A tryptophan on a strand of the divalent-cation tolerance protein CutA offers its broad ring to an antibody, at a site that also takes in nearby loops and helices. Our binder is an Fv, numbered sequentially along each chain. Every structure and binding effect described here is computed, not measured.

Target sequence: MMDKLIVFVTCEPKEQAEQIAQTVVTEKLAACVNVLPGVRSCYVWERQLTWSDEVLLLIKTTRGRFAQLENRIKGLHSYSLPEIAGVTIDEAYEKYIDWIDASVGG

Starting design: VH: EVQLVQSGAEVKKPGASVKVSCKASGYDFIFTFMYWVRQAPGQGLEWIGEIRVIDDETNFNEKFKSRATLTVDTSTSTAYLELSSLRSEDTAVYYCARRDKGDYWGQGTLVTVSS VL: DIQMTQSPSSLSASVGDRVTITCKASQNIVVNIAWFQQKPGKAPKGLIRSAYILESGVPSRFSGSGSGTDFTLTISSLQPEDFATYYCQQRYDPLGTFGQGTKVEIK

The predicted pose of the binder on its target:
């Protein structure tokens, strides 16, 4: 299943995550989005070790939709460099994969 | 400590151009948006436009789109607003501001347009 | 363009008063609003992002609420240093429209 992706996106607050989720599903850029609250992110910001509260999106889509999905998220996201990273689904229930294709195909 | 330091006041004649600089320090310049706002004497805040520093993508208030240019120089951590075809109504304090996990503003640059 | 309408345009209040400023967006902007404080002759200072997230270093007497079209900035107990003009700004898309401002005067 090298053409199916789980795409990771982090954002704040949950209302932005829900807006992104609804938009990408409604526009058929994704089959499904899981919205996971309670994410603690650690990174260097303003030359200091920083913790922030974020929300994680797990977006199920196809490689063919990724570029359009990425552009749409960039336009909605408050960060200038949002985390948008996809991983390939290597093994999956075949009917679930068929459902992803049908959801974004048409 | 985040700082945005702008270039000094300018006096210009109608029809000229002005270029205001905004030097950033205290954070990673490329991971932000820089936006520009002006304030005419005694008036409120008017958004001019913004630039996404990492890829130079710009968006403008339609009022300024034909006359304003936003650029960045990542090697000096400096943003620029250039406004052309100046008119007397362009007299204002011009501010740069960073957004992305907190807003910080420069001190402002007075641009006076007079004959 | 998304229009942002603030009310009131000005108000007078005493130290210790609860002050409420509202901002109405011409369309649903979810929580994509920021609030700023500006003292005379100074640059604006960020107070709140995403309708309710307090900026670093901002006193806890400041709070924000709302979603959709109707938003509120509240100062729970007004202090002498809170004499200023307050602005809301929408951030729903790349355009950053400001409200017209609310001047808070200390009696």
């Amino acid at each position: 299943m090298m053409d199916k992706l789980i795409v990771f996106v982090t954002c704040e607050p949950k209302e932005q995550a829900e807006q992104i989720a609804q938009t990408v599903v409604t526009e058929k850029l994704a089959a499904c989005v899981n919205v996971l609250p309670g994410v603690r992110s650690c990174y260097v910001w303003e030359r200091q070790l920083t913790w922030s509260d974020e929300v994680l999106l797990l977006i199920k889509t196809t490689r063919g939709r990724f570029a359009q999905l990425e552009n749409r998220i960039k336009g909605l996201h408050s960060y200038s460099l949002p985390e948008i990273a996809g991983v390939t689904i290597d093994e999956a229930y075949e009917k679930y994969i068929d459902w992803i294709d049908a959801s974004v195909g048409g | 400590e985040v700082q945005l330091v702008q270039s000094g006041a300018e006096v210009k004649k109608p029809g000229a151009s002005v270029k205001v600089s905004c030097k950033a320090s205290g954070y990673d310049f490329i991971f932000t948006f820089m936006y520009w706002v002006r304030q005419a004497p005694g008036q409120g805040l008017e958004w001019i436009g913004e630039i996404r520093v990492i890829d130079d993508e710009t968006n403008f208030n339609e009022k300024f789109k034909s006359r304003a240019t936003l650029t960045v120089d990542t090697s000096t951590s400096t943003a620029y607003l250039e406004l052309s075809s100046l008119r007397s109504e362009d007299t204002a304090v011009y501010y740069c501001a960073r957004r992305d996990k907190g807003d910080y503003w420069g001190q402002g640059t007075l641009v006076t347009v007079s004959s | 363009d998304i229009q942002m309408t603030q009310s009131p345009s000005s108000l007078s209040a005493s130290v210790g008063d609860r002050v409420t400023i509202t901002c109405k967006a011409s369309q649903n902007i979810v929580v994509n609003i920021a609030w700023f404080q500006q003292k005379p002759g100074k640059a604006p200072k960020g107070l709140i992002r995403s309708a309710y997230i307090l900026e670093s270093g901002v006193p806890s007497r400041f709070s924000g609420s709302g979603s959709g079209t109707d938003f509120t900035l509240t100062i729970s107990s007004l202090q002498p240093e809170d004499f200023a003009t307050y602005y809301c700004q929408q951030r729903y898309d790349p355009l950053g429209t400001f409200g017209q401002g609310t001047k808070v005067e200390i009696k």

Each variant is compared with the template, the best design so far.

What happens if we combine heavy-chain F33L with light-chain S50G?

Prediction: The variant is expected to be a far weaker binder. In the template, heavy-chain Phe33 rests against target Tyr79 and Ser80, and light-chain Ser50 against target Pro13. Both side chains shrink, but with no reliable model of the new complex, we cannot blame either alone.

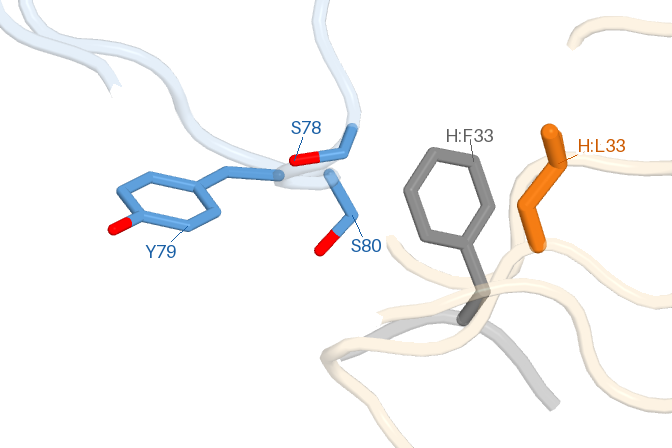
Heavy-chain F33L, with the old side chain gray, the new one orange, and target Ser78, Tyr79 and Ser80 blue. Here and below, any dashes link polar atoms that lie close in one sampled model; only those that persist from model to model count as bonds in the text.

What about light-chain L95Q?

Prediction: Binding is expected to stay about the same. Neither leucine nor glutamine keeps steady contact with the target here, which probably explains the indifference.

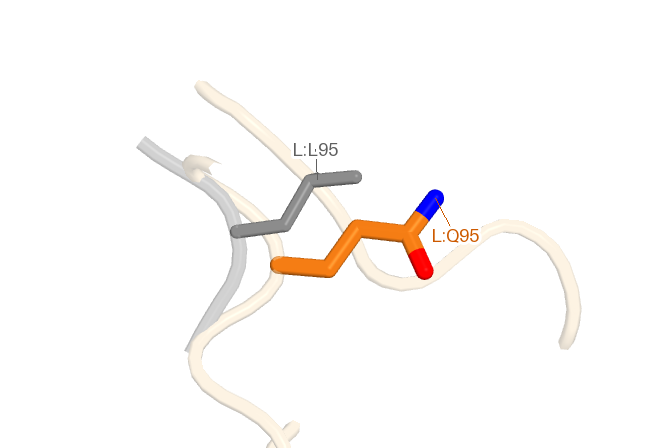
Light-chain L95Q, with no target residue near enough to draw.

How does light-chain Y52K, in CDR-L2, compare?

Prediction: It is predicted to bind about as tightly. Tyrosine lies against target Pro13 and Glu15 and hydrogen-bonds to the glutamate. Lysine keeps the proline contact and forms a salt bridge with Glu15, apparently a fair exchange.

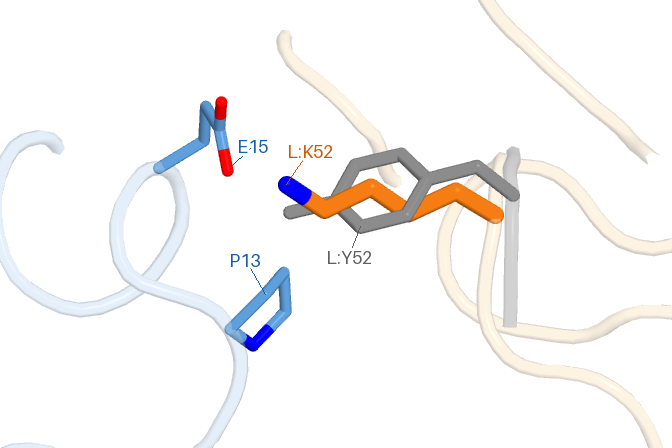
Light-chain Y52K beside target Pro13 and Glu15.

What does heavy-chain Y27Q do in CDR-H1?

Prediction: Modelled binding is essentially unchanged. Tyrosine leans on target Glu46; glutamine hydrogen-bonds to it through its own backbone and touches target Arg47. Other heavy-chain contacts appear while hydrogen bonds to target Ser80 disappear, so gains and losses may cancel.

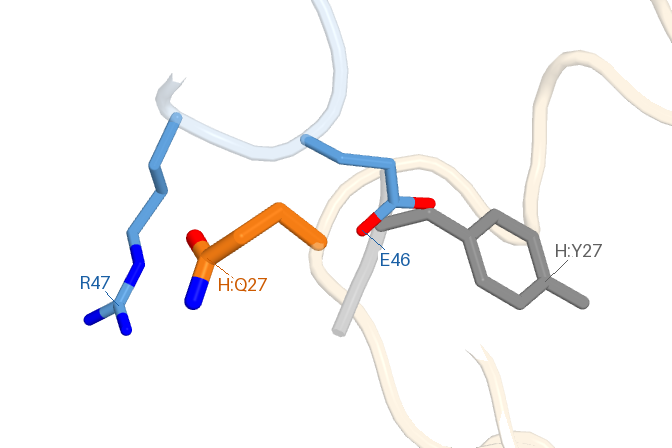
Heavy-chain Y27Q near target Glu46 and Arg47.

And next door, heavy-chain G26Q?

Prediction: We expect neither a stronger nor a weaker binder. Glycine grazes target Glu46 and Arg47, and glutamine only brushes Glu46. Its neighbours gain contacts, while heavy-chain Arg52 loses its hydrogen bond to the backbone of target Lys74.

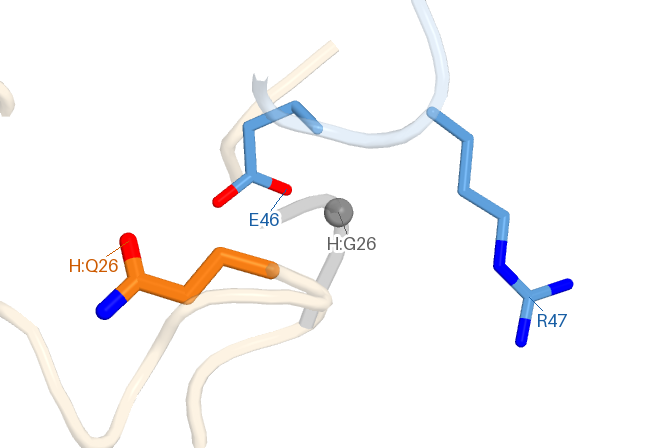
Heavy-chain G26Q with target Glu46 and Arg47.

What follows from pairing heavy-chain D100L with light-chain S50I?

Prediction: This variant is predicted to bind far more weakly. Heavy-chain Asp100, in CDR-H3, touches target Tyr79 and hydrogen-bonds to the backbone and side chain of target Ser80. A leucine side chain cannot make such bonds, and isoleucine adds bulk beside target Pro13. Either could matter, and the variant's placement is too uncertain to tell.

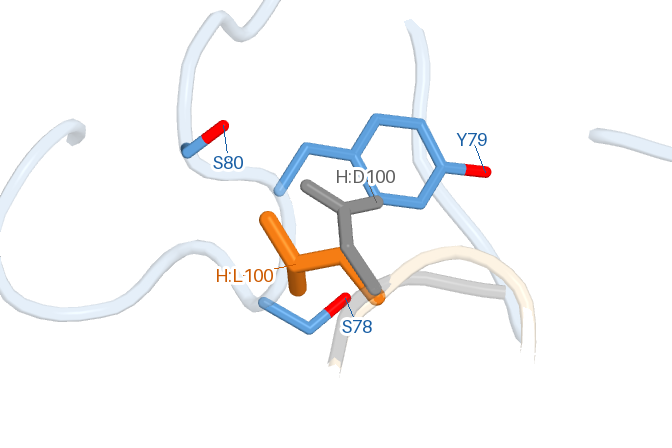
Heavy-chain D100L laid onto the template's pose, with target Ser78, Tyr79 and Ser80.

What would you expect from heavy-chain R52S, in CDR-H2?

Prediction: A weaker binder is expected. Arginine reaches the backbone of target Lys74 and presses against target Ser80, which serine scarcely reaches. Since the Lys74 hydrogen bond vanishes harmlessly with G26Q, lost packing is the likelier cause.

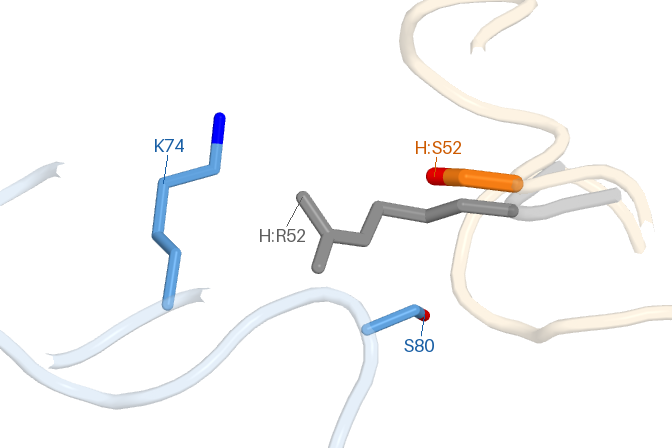
Heavy-chain R52S near target Lys74 and Ser80.

How do heavy-chain F31H and F33Y fare together?

Prediction: The variant is predicted to bind much more weakly. In CDR-H1, Phe31 covers target Trp45 and Leu81, while Phe33 meets target Tyr79 and Ser80. More polar rings may suit these surfaces poorly, but no dependable structure emerges, and the two effects cannot be separated.

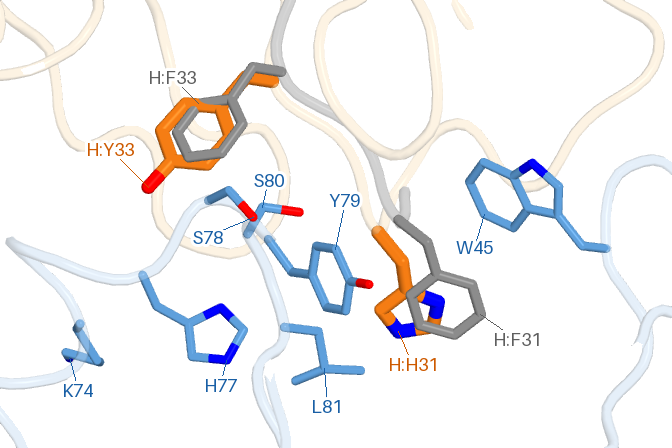
Heavy-chain F31H and F33Y among target residues including Trp45, Tyr79, Ser80 and Leu81.

What about heavy-chain F31I together with heavy-chain T58K?

Prediction: This variant is expected to be a stronger binder, and it replaces the starting design as the template. Isoleucine keeps the hydrophobic contacts with target Trp45 and Leu81, although phenylalanine's backbone hydrogen bond to target Ser80 is missing in this model. Position 58, in CDR-H2, has no steady target contact before or after. Isoleucine may fit better, but the credit belongs to the pair.

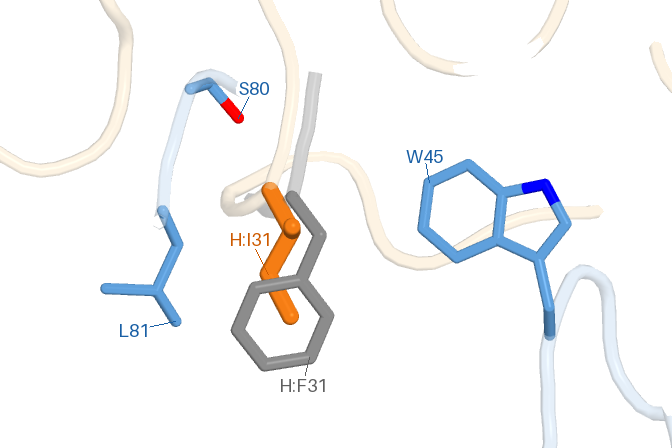
Heavy-chain F31I beside target Trp45, Ser80 and Leu81.

Where does light-chain N32K, in CDR-L1, take us?

Prediction: The variant is predicted to bind more tightly and becomes the template. Asparagine hydrogen-bonds to target Gln19. Lysine preserves that bond and adds another to the backbone of target Leu76, plausibly because its longer side chain brings a donor within reach.

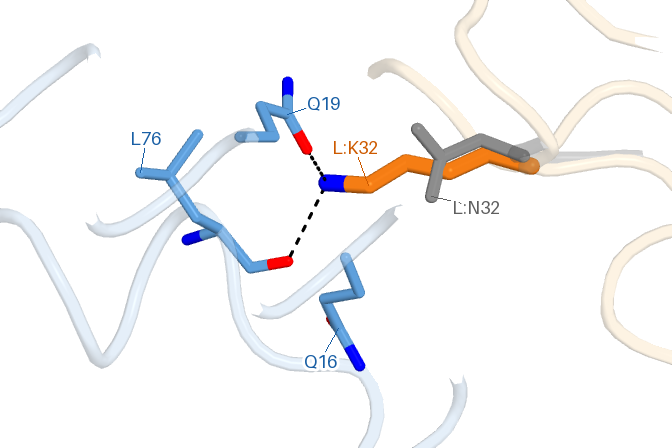
Light-chain N32K with target Gln16, Gln19 and Leu76.

What does light-chain Y52W do?

Prediction: It is expected to give a weaker binder. Tryptophan still meets target Pro13 but loses tyrosine's packing and hydrogen bond with target Glu15. Recall that lysine engages Glu15 and is tolerated: a polar partner for the glutamate seems to matter more than a ring.

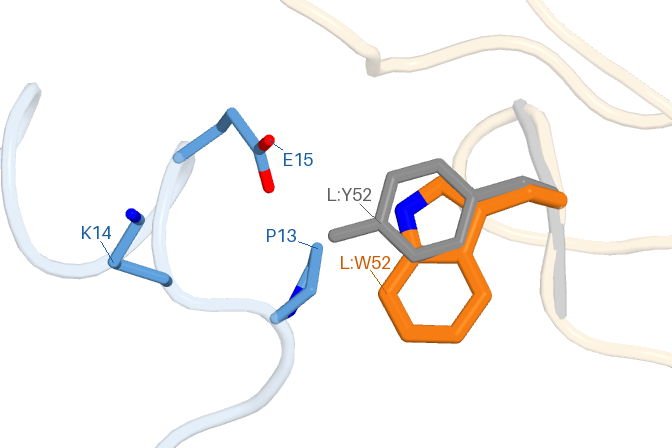
Light-chain Y52W beside target Pro13, Lys14 and Glu15.

How does the interface respond to heavy-chain G26D?

Prediction: Computed binding holds roughly level. Where glycine only skims the target, aspartate puts a negative charge near target Glu46. New contacts from heavy-chain Tyr27 and Asp28 may offset the repulsion.

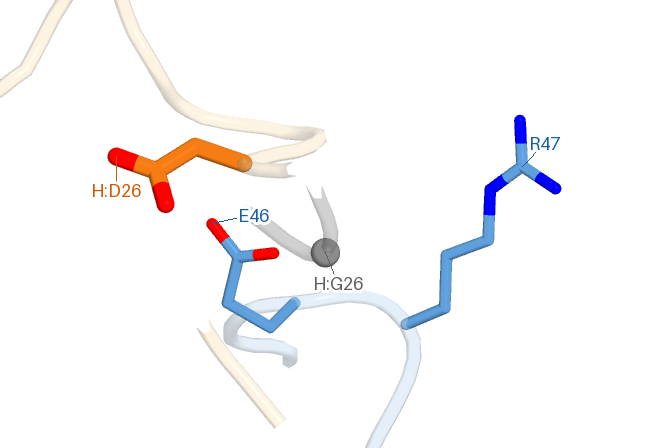
Heavy-chain G26D near target Glu46 and Arg47.

What if heavy-chain I31V comes with light-chain S50T?

Prediction: The variant is predicted to bind more weakly. Valine still touches target Trp45 and Leu81 but lacks the backbone hydrogen bond to target Ser80 that isoleucine makes in the current template. Threonine, like serine, sits against target Pro13. The lost bond, valine's smaller surface or threonine's extra bulk could each contribute.

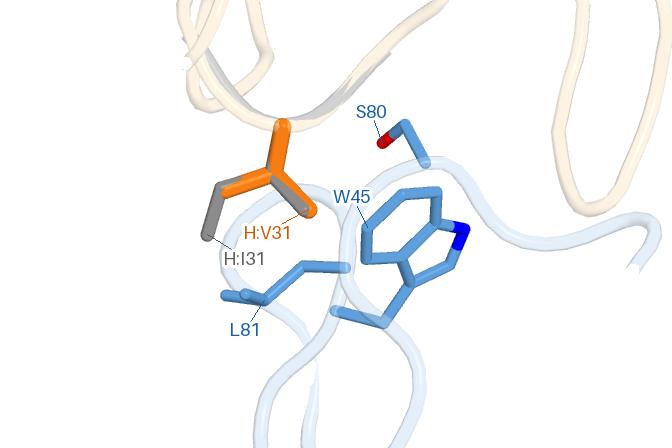
Heavy-chain I31V with target Trp45, Ser80 and Leu81.

What is your guess for heavy-chain G26N?

Prediction: It is expected to bind about as well as the template. Asparagine turns glycine's glancing contact into a hydrogen bond with target Arg47, perhaps too exposed to water to add much.

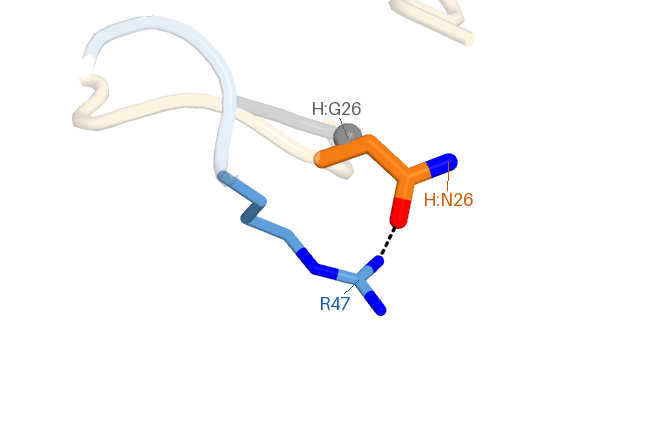
Heavy-chain G26N beside target Arg47.

What does light-chain S50I do by itself?

Prediction: We expect a weaker binder. Serine touches target Pro13, whereas isoleucine also reaches target Glu12 and Gln16. Broader contact does not explain the decline, though a bulky hydrophobic group may sit badly against those polar residues.

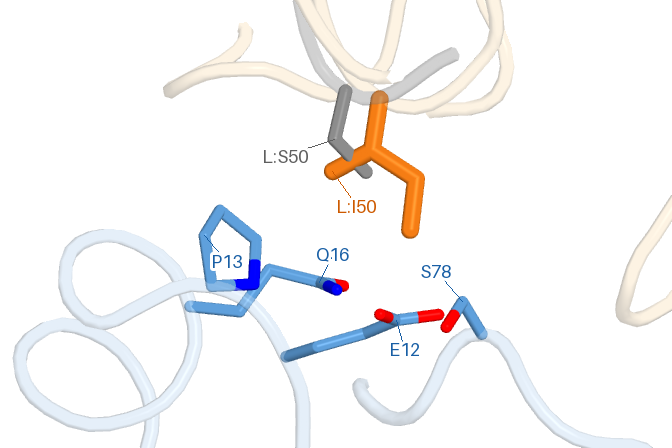
Light-chain S50I among target Glu12, Pro13, Gln16 and Ser78.

How about heavy-chain K101R, in CDR-H3?

Prediction: This variant is predicted to bind more tightly, so it is the new template. Lysine lies against target Tyr43, Trp45 and Tyr79. Arginine retains only Trp45 and Tyr79, and a salt bridge between heavy-chain Asp55 and target Lys74 also goes. These contacts do not account for the gain, although arginine's flat, charged guanidinium group may suit the aromatic rings better.

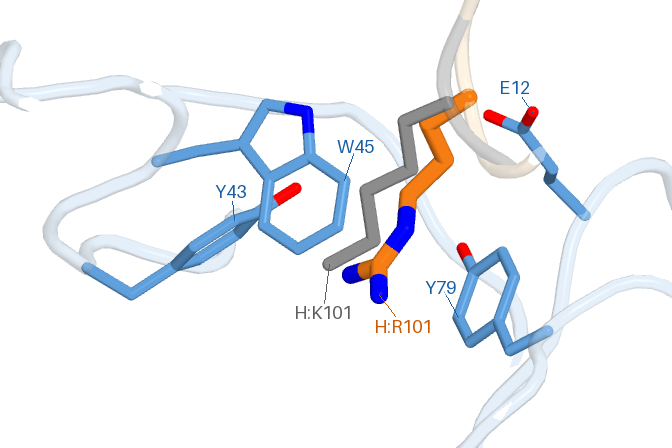
Heavy-chain K101R with target Glu12, Tyr43, Trp45 and Tyr79.

What happens with heavy-chain R52W and R101Y together?

Prediction: A far weaker binder is expected. In the template, heavy-chain Arg52 touches target Ser80, close to the like-charged target Lys74, and heavy-chain Arg101 meets target Trp45 and Tyr79. Rigid rings may not fit where flexible arginines do, but the complex cannot be modelled with confidence, and neither substitution is tested alone.

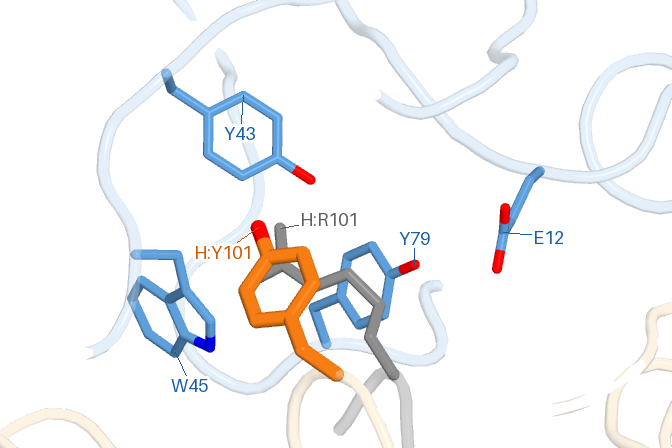
Heavy-chain R101Y near target Glu12, Tyr43, Trp45 and Tyr79.

And heavy-chain R101G?

Prediction: The variant is predicted to bind more weakly. Glycine makes a backbone hydrogen bond to target Trp45 but gives up arginine's packing against that ring and target Tyr79. Heavy-chain Tyr27 and Thr32 pick up contact with the tryptophan, apparently without making up the loss.

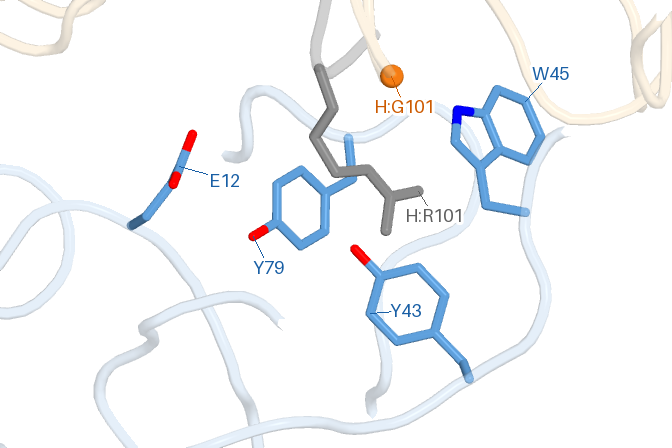
Heavy-chain R101G beside target Glu12, Tyr43, Trp45 and Tyr79.

The best design overall carries heavy-chain F31I, T58K and K101R with light-chain N32K. Its interface is modelled with confidence, and it is predicted to bind far more tightly than the starting design.

Final design: VH: EVQLVQSGAEVKKPGASVKVSCKASGYDFIITFMYWVRQAPGQGLEWIGEIRVIDDEKNFNEKFKSRATLTVDTSTSTAYLELSSLRSEDTAVYYCARRDRGDYWGQGTLVTVSS VL: DIQMTQSPSSLSASVGDRVTITCKASQNIVVKIAWFQQKPGKAPKGLIRSAYILESGVPSRFSGSGSGTDFTLTISSLQPEDFATYYCQQRYDPLGTFGQGTKVEIK

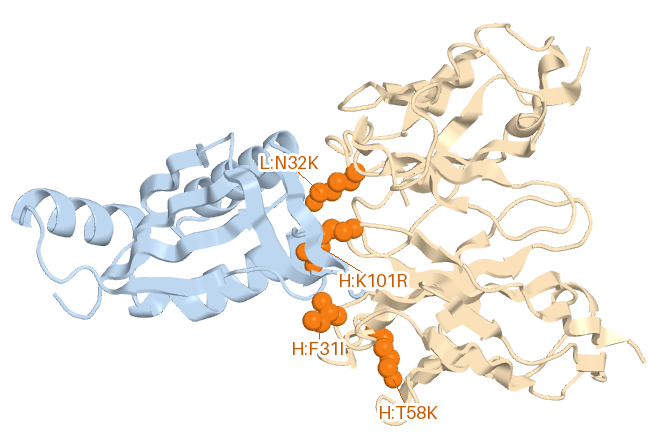
The final complex, with the target pale blue, the binder pale orange, and side chains that differ from the start as orange spheres.

So what does this target want? Around its Trp45, Tyr79, Ser80 and Leu81, the predictions favor arginine at heavy-chain 101 and a substantial hydrophobic side chain at heavy-chain 31, best seen as isoleucine accompanied by heavy-chain Lys58. They favor keeping heavy-chain Arg52, and probably heavy-chain Phe33 and Asp100, though those two are changed only in paired substitutions. Heavy-chain Arg98 forms a salt bridge with target Glu46 but is never varied.

On the light chain, they favor lysine at 32 to link target Gln19 and Leu76, a small serine at 50 beside target Pro13, and a hydrogen-bond donor or positive charge at 52 for target Glu15.

They argue against shortening heavy-chain Arg52 or Arg101, making both aromatic at once, or placing isoleucine at light-chain 50 or tryptophan at light-chain 52. The substitutions tried at heavy-chain 26 and 27 and light-chain 95 leave predicted binding much as it is.